# Designing a minibinder against the methyltransferase RsmD

The target is RsmD from Flavobacteriales, an enzyme that methylates a guanine in 16S ribosomal RNA.

Target sequence: MRIVSGIWKGRRIKELKGFHSRPTTDFAKEGLFNVLEHSIDIEGLDVLDLFTGTGNISFEFISRGAQSVMSIDSNFASIKFIKTTCKLLNPPENNHQALKYDAIKYLNKTEEKFNLIFADPPFDYKEYQKLLQVIIESQSLKKKGILIIEHFKKVDLSDFSGYQKSHLFGNVCFSFFNFDKHE

Starting minibinder, 72 residues: QLTPRERRYARERYRRRIRKLLAKHSPHPLTPGEQERLFQRTAALLARLGKPHAYITYREVEAAVLEVLAQQ

The two are predicted to dock like this:
């Protein structure tokens, strides 16, 4: 995988054996961050990356100057890879944490608040309603915070509360949510 | 280890963050002279951290900016 922009622009991250960046993932990442650059200032954000996998999205946020990134995945090999990669890119200096954790359990336990939550659940994920409900109930998003869910193009999340818009890049869709009340 | 390009990027980002956060938190618009003086004071505080610009976080810059502005 390649870092697209920021301090590490153009650096390549070695792939984890058995984990594999799909070609559309690099295309989709470029598309996502192009959308984000036109709508939000990434510098200074506190970011949560749920189902982070190999940390592809996490490292892009770090490179672009996010204040903090929390990378969550239930897979130990993924978290180990992320920690090793972080040492190679940048000494760990309060900018990034990676924890082996279930996404829903993390959301129910954490007291941390985030400007942006990114979630890329597995292809056959069936608990979108519960994920959205837990994010709302945990109050894990700061005021004006954004949730972004990456999903297959055939999944339709537009009927869920807080839905704002979607962007399609090949077979990958990013759906945007916010839950601001009392505006 | 940072490349020469990455070191230049980090220096530019560090300087931009100081100016942006001074403007954001100042109670009034800053003249060019005020901005330069407050920039230098902020940079002096941040130099005490003893770390390269790439490793000075957004929050550390913001805290230094707020401290400098509180002394005005």
């Amino acid at each position: 995988m390649r870092i697209v922009s920021g301090i590490w622009k153009g650096r390549r991250i070695k792939e984890l054996k058995g984990f594999h960046s799909r070609p559309t993932t690099d295309f989709a990442k470029e598309g996502l961050f192009n959308v984000l650059e036109h709508s939000i200032d990434i510098e200074g954000l506190d970011v949560l990356d749920l189902f982070t996998g190999t940390g592809n999205i996490s490292f892009e946020f770090i490179s672009r100057g996010a204040q903090s990134v929390m990378s969550i995945d239930s897979n130990f090999a993924s978290i180990k890879f992320i920690k090793t990669t972080c040492k190679l890119l940048n000494p760990p200096e309060n900018n990034h944490q990676a924890l082996k954790y279930d996404a829903i359990k993390y959301l129910n336990k954490t007291e941390e608040k985030f400007n942006l939550i990114f979630a890329d659940p597995p292809f056959d994920y069936k608990e979108y309603q519960k994920l959205l409900q837990v994010i709302i109930e945990s109050q894990s998003l700061k005021k004006k915070g954004i949730l972004i869910i990456e999903h297959f193009k055939k999944v339709d999340l537009s009927d869920f509360s807080g839905y704002q818009k979607s962007h399609l890049f090949g077979n990958v869709c990013f759906s945007f949510f916010n839950f601001d009340k009392h505006e | 280890q940072l490349t020469p390009r990455e070191r230049r990027y980090a220096r530019e980002r560090y300087r931009r963050r100081i100016r942006k956060l001074l403007a954001k938190h100042s109670p009034h618009p800053l003249t060019p002279g005020e901005q330069e003086r407050l920039f230098q004071r902020t940079a002096a505080l941040l130099a005490r951290l003893g770390k390269p610009h790439a490793y000075i976080t957004y929050r550390e810059v913001e805290a230094a900016v707020l401290e400098v502005l509180a002394q005005q």

The site on RsmD is mostly loops. Gly6 and Ile7 offer a nonpolar surface near Arg11, while Asp41, Glu43 and Asp46 supply negative charge. Residues 62 to 67 and a loop bearing Pro92 and Glu93 also line the site.

Each round applies script-chosen substitutions to the best design so far. All structures and outcomes here are a model's predictions, plausible but untested by experiment.

## Round 1: Ala23 to Gln, Tyr55 to Arg

Q: The binder's Ala23, in helix 1, has no lasting target contact, while its loop residue Tyr55 hydrogen-bonds to the target's Asn90. What do Gln and Arg do here?

A: The design ranks higher, and both substitutions are kept. Arg55 rests against the target's Pro92, and Gln23 finds no partner. The loop contact may help, though neither change is tested alone.

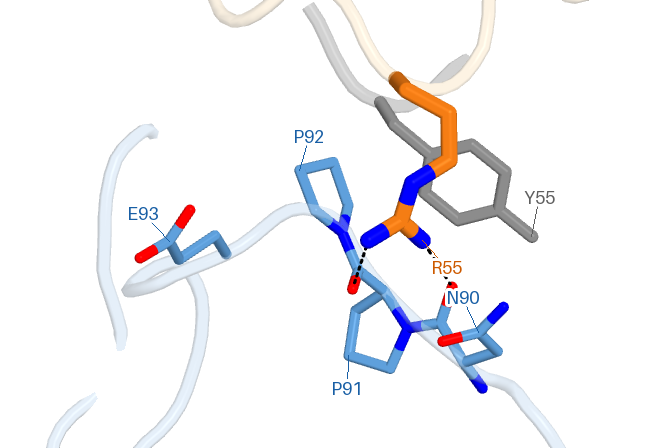
Tyr55 to Arg beside the target's Asn90 and Pro92, with the old side chain gray, the new one orange and target residues blue. Each close-up shows one of several predicted models, with close polar atoms joined by dashes; the text goes by what most predictions agree on, which may be fewer bonds.

## Round 2: Glu6 to Leu, Arg55 to Gln

Q: Glu6, in helix 1, lies against the target's Ile7 and forms a salt bridge with its Arg11. Arg55 touches its Pro92. How do uncharged replacements fare?

A: They rank far lower, and the model cannot place the binder reliably. Leucine's inability to pair with Arg11 is a plausible cause.

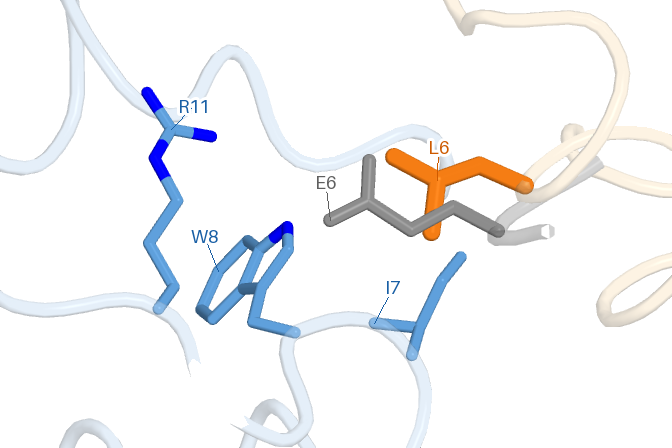
Glu6 to Leu, with the target's Ile7, Trp8 and Arg11.

## Round 3: Thr42 to Val, Ala54 to Val

Q: Thr42, in helix 2, makes no consistent contact, and loop residue Ala54 only grazes the target's Pro92. What if both become valine?

A: The pair is predicted to be helpful and is carried forward. Val54 settles against Pro92 as Arg55 loosens there, while Val42 stays off the interface. The gain could come from the loop's fit or from within the binder's fold.

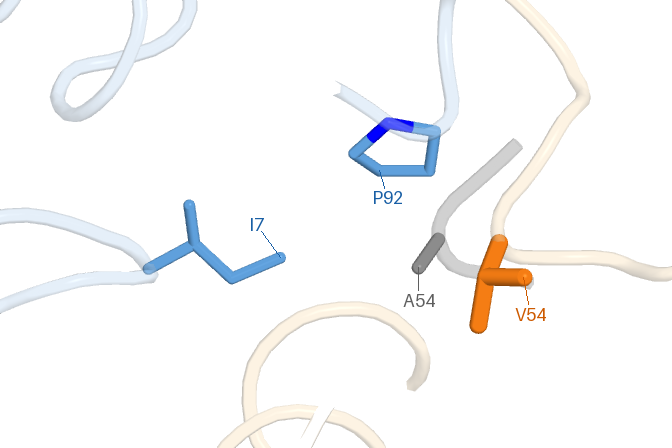
Ala54 to Val, with the target's Ile7 and Pro92.

## Round 4: Val54 to Ser, Tyr58 to Arg

Q: Val54 meets the target's Pro92, and Tyr58, in helix 3, covers the target's Glu43 and Gly44. What follows from Ser and Arg?

A: This variant ranks much lower. Ser54 hardly reaches Pro92. Arg58 keeps Gly44 and hydrogen-bonds to the target's Gln67 and Glu93, but leaves Glu43. The new bonds may not make up for losing the ring's broad surface.

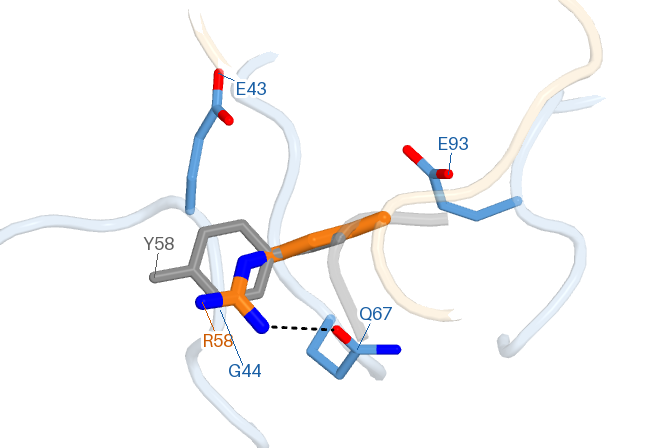
Tyr58 to Arg among the target's Glu43, Gly44, Gln67 and Glu93.

## Round 5: Ala10 to Glu, Arg59 to Val

Q: Ala10, in helix 1, brushes the target's Ile7. Arg59, in helix 3, pairs with the target's Asp46, contacts its Gln67 and sits near its like-charged Lys142. How do Glu and Val compare?

A: They are predicted to be very harmful. Glu10 still only brushes Ile7, and Val59 scarcely meets Gln67. Losing the Asp46 salt bridge and the Gln67 contacts probably outweighs any relief from Lys142.

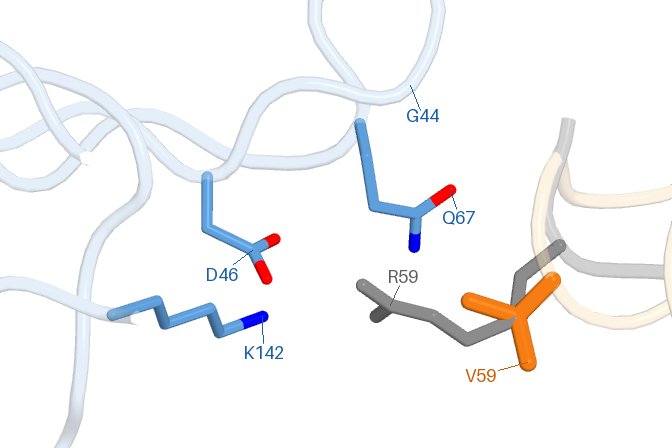
Arg59 to Val, with the target's Asp46, Gln67 and Lys142.

## Round 6: Leu2 to Ala, Arg17 to Val

Q: Leu2, in the opening loop, leans on the target's Ile7. Arg17, in helix 1, pairs with the target's Glu43 and Glu93 and hydrogen-bonds to its Gly65 backbone. What happens when both shrink?

A: The change is predicted to be harmless, but brings no gain and is not kept. Those contacts largely vanish, while the binder's Arg13 and Lys20 form salt bridges with Glu43, possibly compensating.

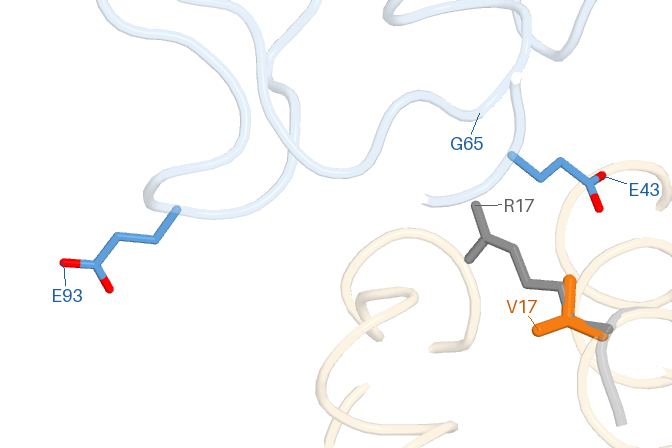
Arg17 to Val, with the target's Glu43, Gly65 and Glu93.

## Round 7: Glu6 to Ile, Arg17 to Thr

Q: The binder's Glu6 pairs with the target's Arg11, and Arg17 with the target's Glu43 and Glu93. Where do Ile and Thr rank?

A: Far lower, with no dependable binding arrangement. Since round 6 tolerates losing Arg17, suspicion falls on the loss of Glu6.

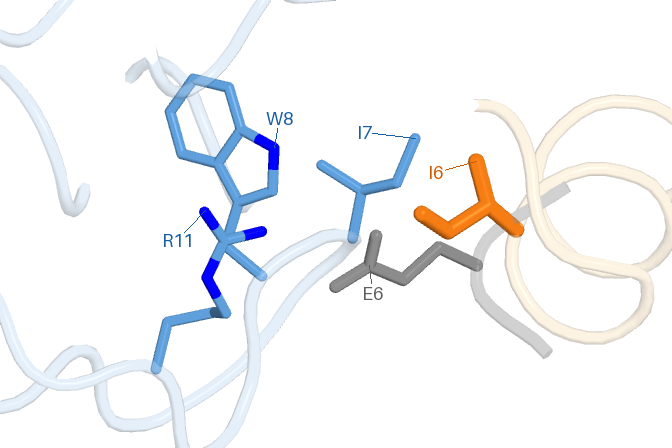
Glu6 to Ile, with the target's Ile7, Trp8 and Arg11.

## Round 8: Arg17 to Met, Lys20 to Arg

Q: Arg17 reaches the target's Glu43, Glu93 and Gly65. One helical turn along, Lys20 pairs with the target's Asp41. What do Met and Arg bring?

A: The design ranks much lower, although Arg20 bridges both Asp41 and Glu43. Met17 only skims Glu43, and the binder's Leu2 and Arg13 lose contacts with the target's Ile7 and Ser63. Helix 1 may shift, but the contacts do not clearly explain the contrast with round 6.

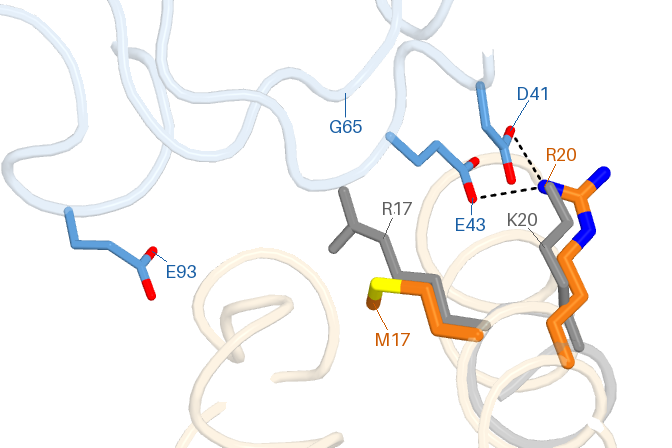
Arg17 to Met and Lys20 to Arg, with the target's Asp41, Glu43, Gly65 and Glu93.

## Round 9: Tyr9 to Lys, Arg16 to Lys

Q: In helix 1, Tyr9 lies across the target's Gly6 and Ile7, while Arg16 now just grazes its Glu43. What if both become lysine?

A: The result is predicted to be very harmful. The binder's Lys9 keeps only Ile7, Lys16 has no stable partner, and Leu2 and Glu6 slip off Ile7. The ring probably helps seat this end of the helix.

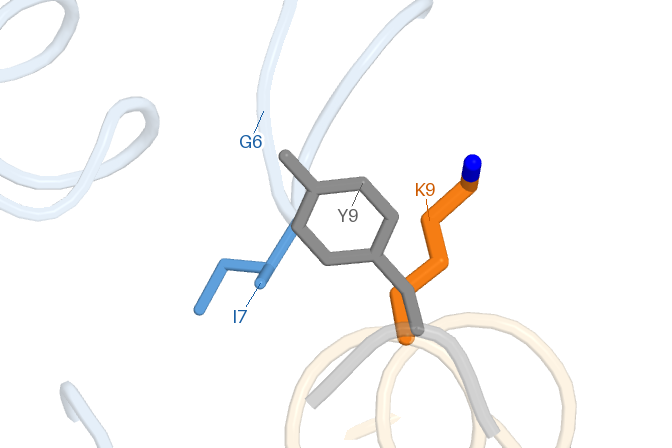
Tyr9 to Lys, with the target's Gly6 and Ile7.

## Round 10: Pro4 to Ala, Val54 to Asp

Q: Pro4, in helix 1, is off the interface, and Val54 sits against the target's Pro92. How do Ala and Asp fare?

A: They rank about level and are not adopted. Ala4 stays clear, and Asp54 only brushes the target's Ile7 and Pro92. The binder's Arg55 gains hydrogen bonds to the target's backbone at Asn90 and Pro91, perhaps offsetting the lost packing.

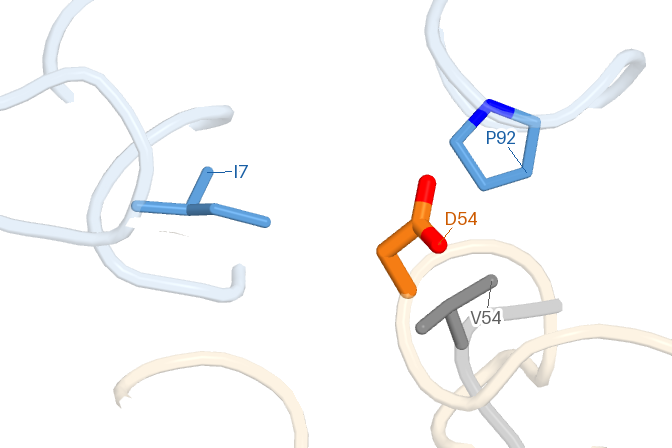
Val54 to Asp, with the target's Ile7 and Pro92.

## Round 11: Arg55 to Lys, Thr57 to Gly

Q: In the binder's loop, Arg55 lightly touches the target's Pro92, and Thr57 rests on the target's Glu93. What comes of Lys and Gly?

A: The variant ranks far lower. Lys55 fits against Pro92, but Gly57 nearly loses Glu93. Glycine removes a side chain and may also make the loop too flexible.

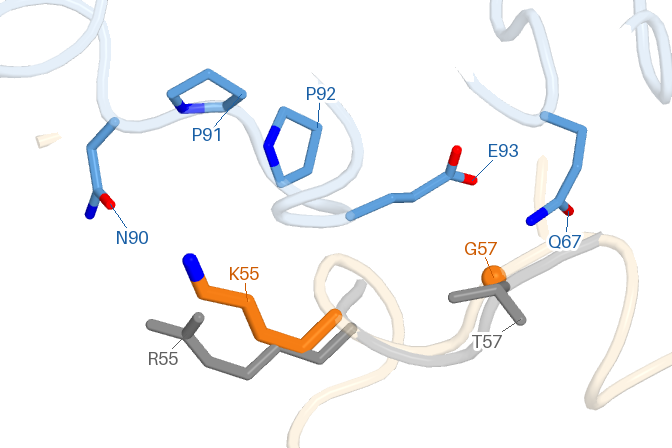
Arg55 to Lys and Thr57 to Gly, with the target's Pro92 and Glu93.

## Round 12: Arg13 to Glu, Lys20 to Glu

Q: Arg13, in helix 1, lies along the target's Glu43 and hydrogen-bonds to its Ser63 backbone. Lys20 pairs with the target's Asp41. What does reversing both charges do?

A: It is predicted to be very harmful, leaving the binder's placement uncertain. The target's acidic patch likely repels the new glutamates.

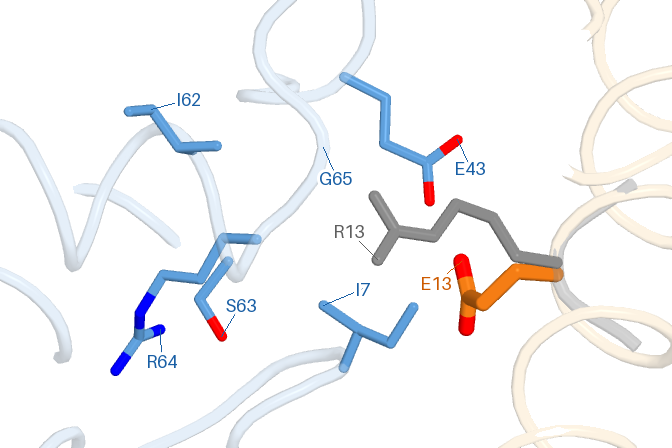
Arg13 to Glu, laid onto the earlier design's pose, with the target's Glu43 and Ser63.

## Round 13: Tyr9 to Gln, Arg13 to Met

Q: Tyr9 covers the target's Gly6 and Ile7, and Arg13 engages its Glu43 and Ser63. How do Gln and Met compare?

A: They rank much lower. Gln9 hydrogen-bonds to the Gly6 and Ile7 backbone, and Met13 touches both residues and the target's Arg64. However, the binder's Leu2 and Glu6 leave Ile7, suggesting that the new contacts come with a poorer seating of the helix.

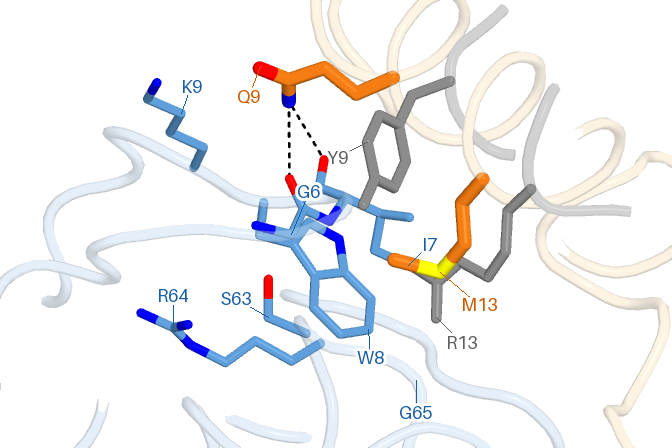
Arg13 to Met and Tyr9 to Gln, with the target's Gly6, Ile7, Ser63 and Arg64.

## Round 14: Glu6 to Ser, Ile56 to Val

Q: Glu6 contacts the target's Ile7 and Arg11, while loop residue Ile56 skims its Glu93. What is the effect of smaller side chains?

A: The design ranks far lower. Val56 still skims Glu93, and Ser6 hydrogen-bonds to the Ile7 backbone. As in rounds 2 and 7, the missing salt bridge to Arg11 is the likely cause.

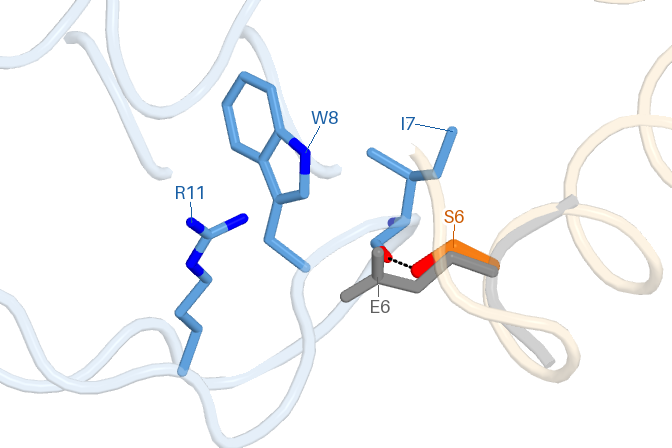
Glu6 to Ser, with the target's Ile7, Trp8 and Arg11.

## Round 15: Val54 to Trp, Glu60 to Gln

Q: Val54 meets the target's Pro92, and Glu60, in helix 3, has no regular target partner. What do Trp and Gln change?

A: Together they are predicted to be harmful. Trp54 still rests on Pro92, and Gln60 stays off the interface. The contacts offer no clear explanation.

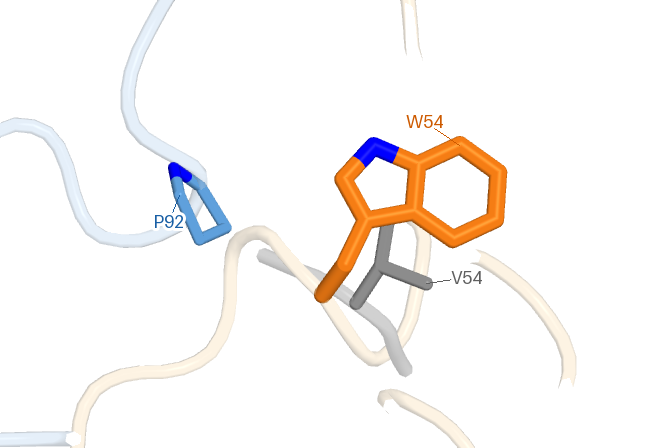
Val54 to Trp, with the target's Pro92.

## Round 16: Tyr9 to Phe, Tyr58 to Phe

Q: Tyr9 covers the target's Gly6 and Ile7, and Tyr58 its Glu43 and Gly44. What happens without their hydroxyl groups?

A: The variant ranks lower, though both rings keep their partners. At least one hydroxyl seems to matter in a way the contacts do not reveal.

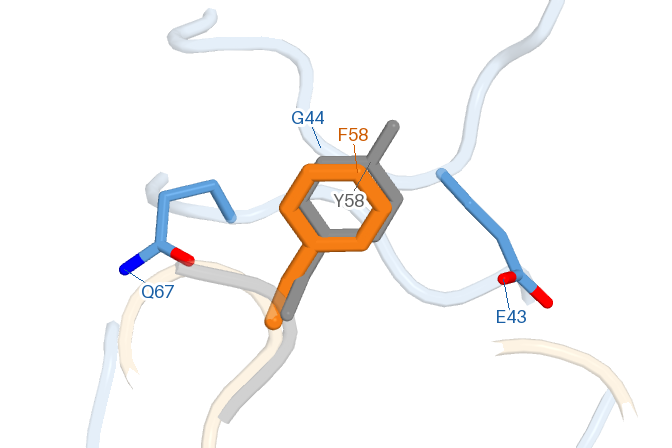
Tyr58 to Phe, with the target's Glu43, Gly44 and Gln67.

## The final design

The best design comes from round 3 and ranks far higher than the start. It carries Ala23 to Gln, Thr42 to Val, Ala54 to Val and Tyr55 to Arg, and its interface is predicted with confidence.

Final sequence: QLTPRERRYARERYRRRIRKLLQKHSPHPLTPGEQERLFQRVAALLARLGKPHVRITYREVEAAVLEVLAQQ

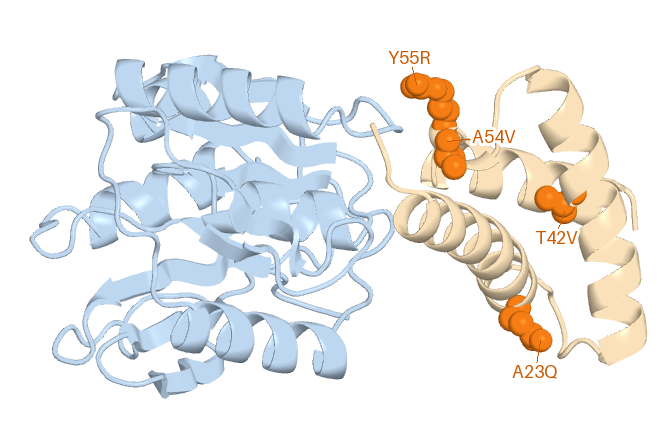
The final complex, with the target pale blue, the binder pale orange and the side chains that differ from the start as orange spheres.

## What this target wants

Because substitutions come in pairs, each position's role is an inference. On the binder's helix 1, the predictions favor glutamate at 6 facing the target's Arg11, tyrosine at 9 over its Gly6 and Ile7, and positive Arg13 and Lys20 beside its Glu43 and Asp41. Further along the binder, they favor Thr57 against the target's Glu93, Tyr58 over its Glu43 and Gly44, and Arg59 paired with its Asp46.

Binder positions 2, 4, 17 and 54 allow some variation, depending on the accompanying change. The predictions disfavor acidic residues facing the acidic patch, glycine at 57, and the loss of Glu6, Arg59 or either interface tyrosine, even when new hydrogen bonds appear in exchange.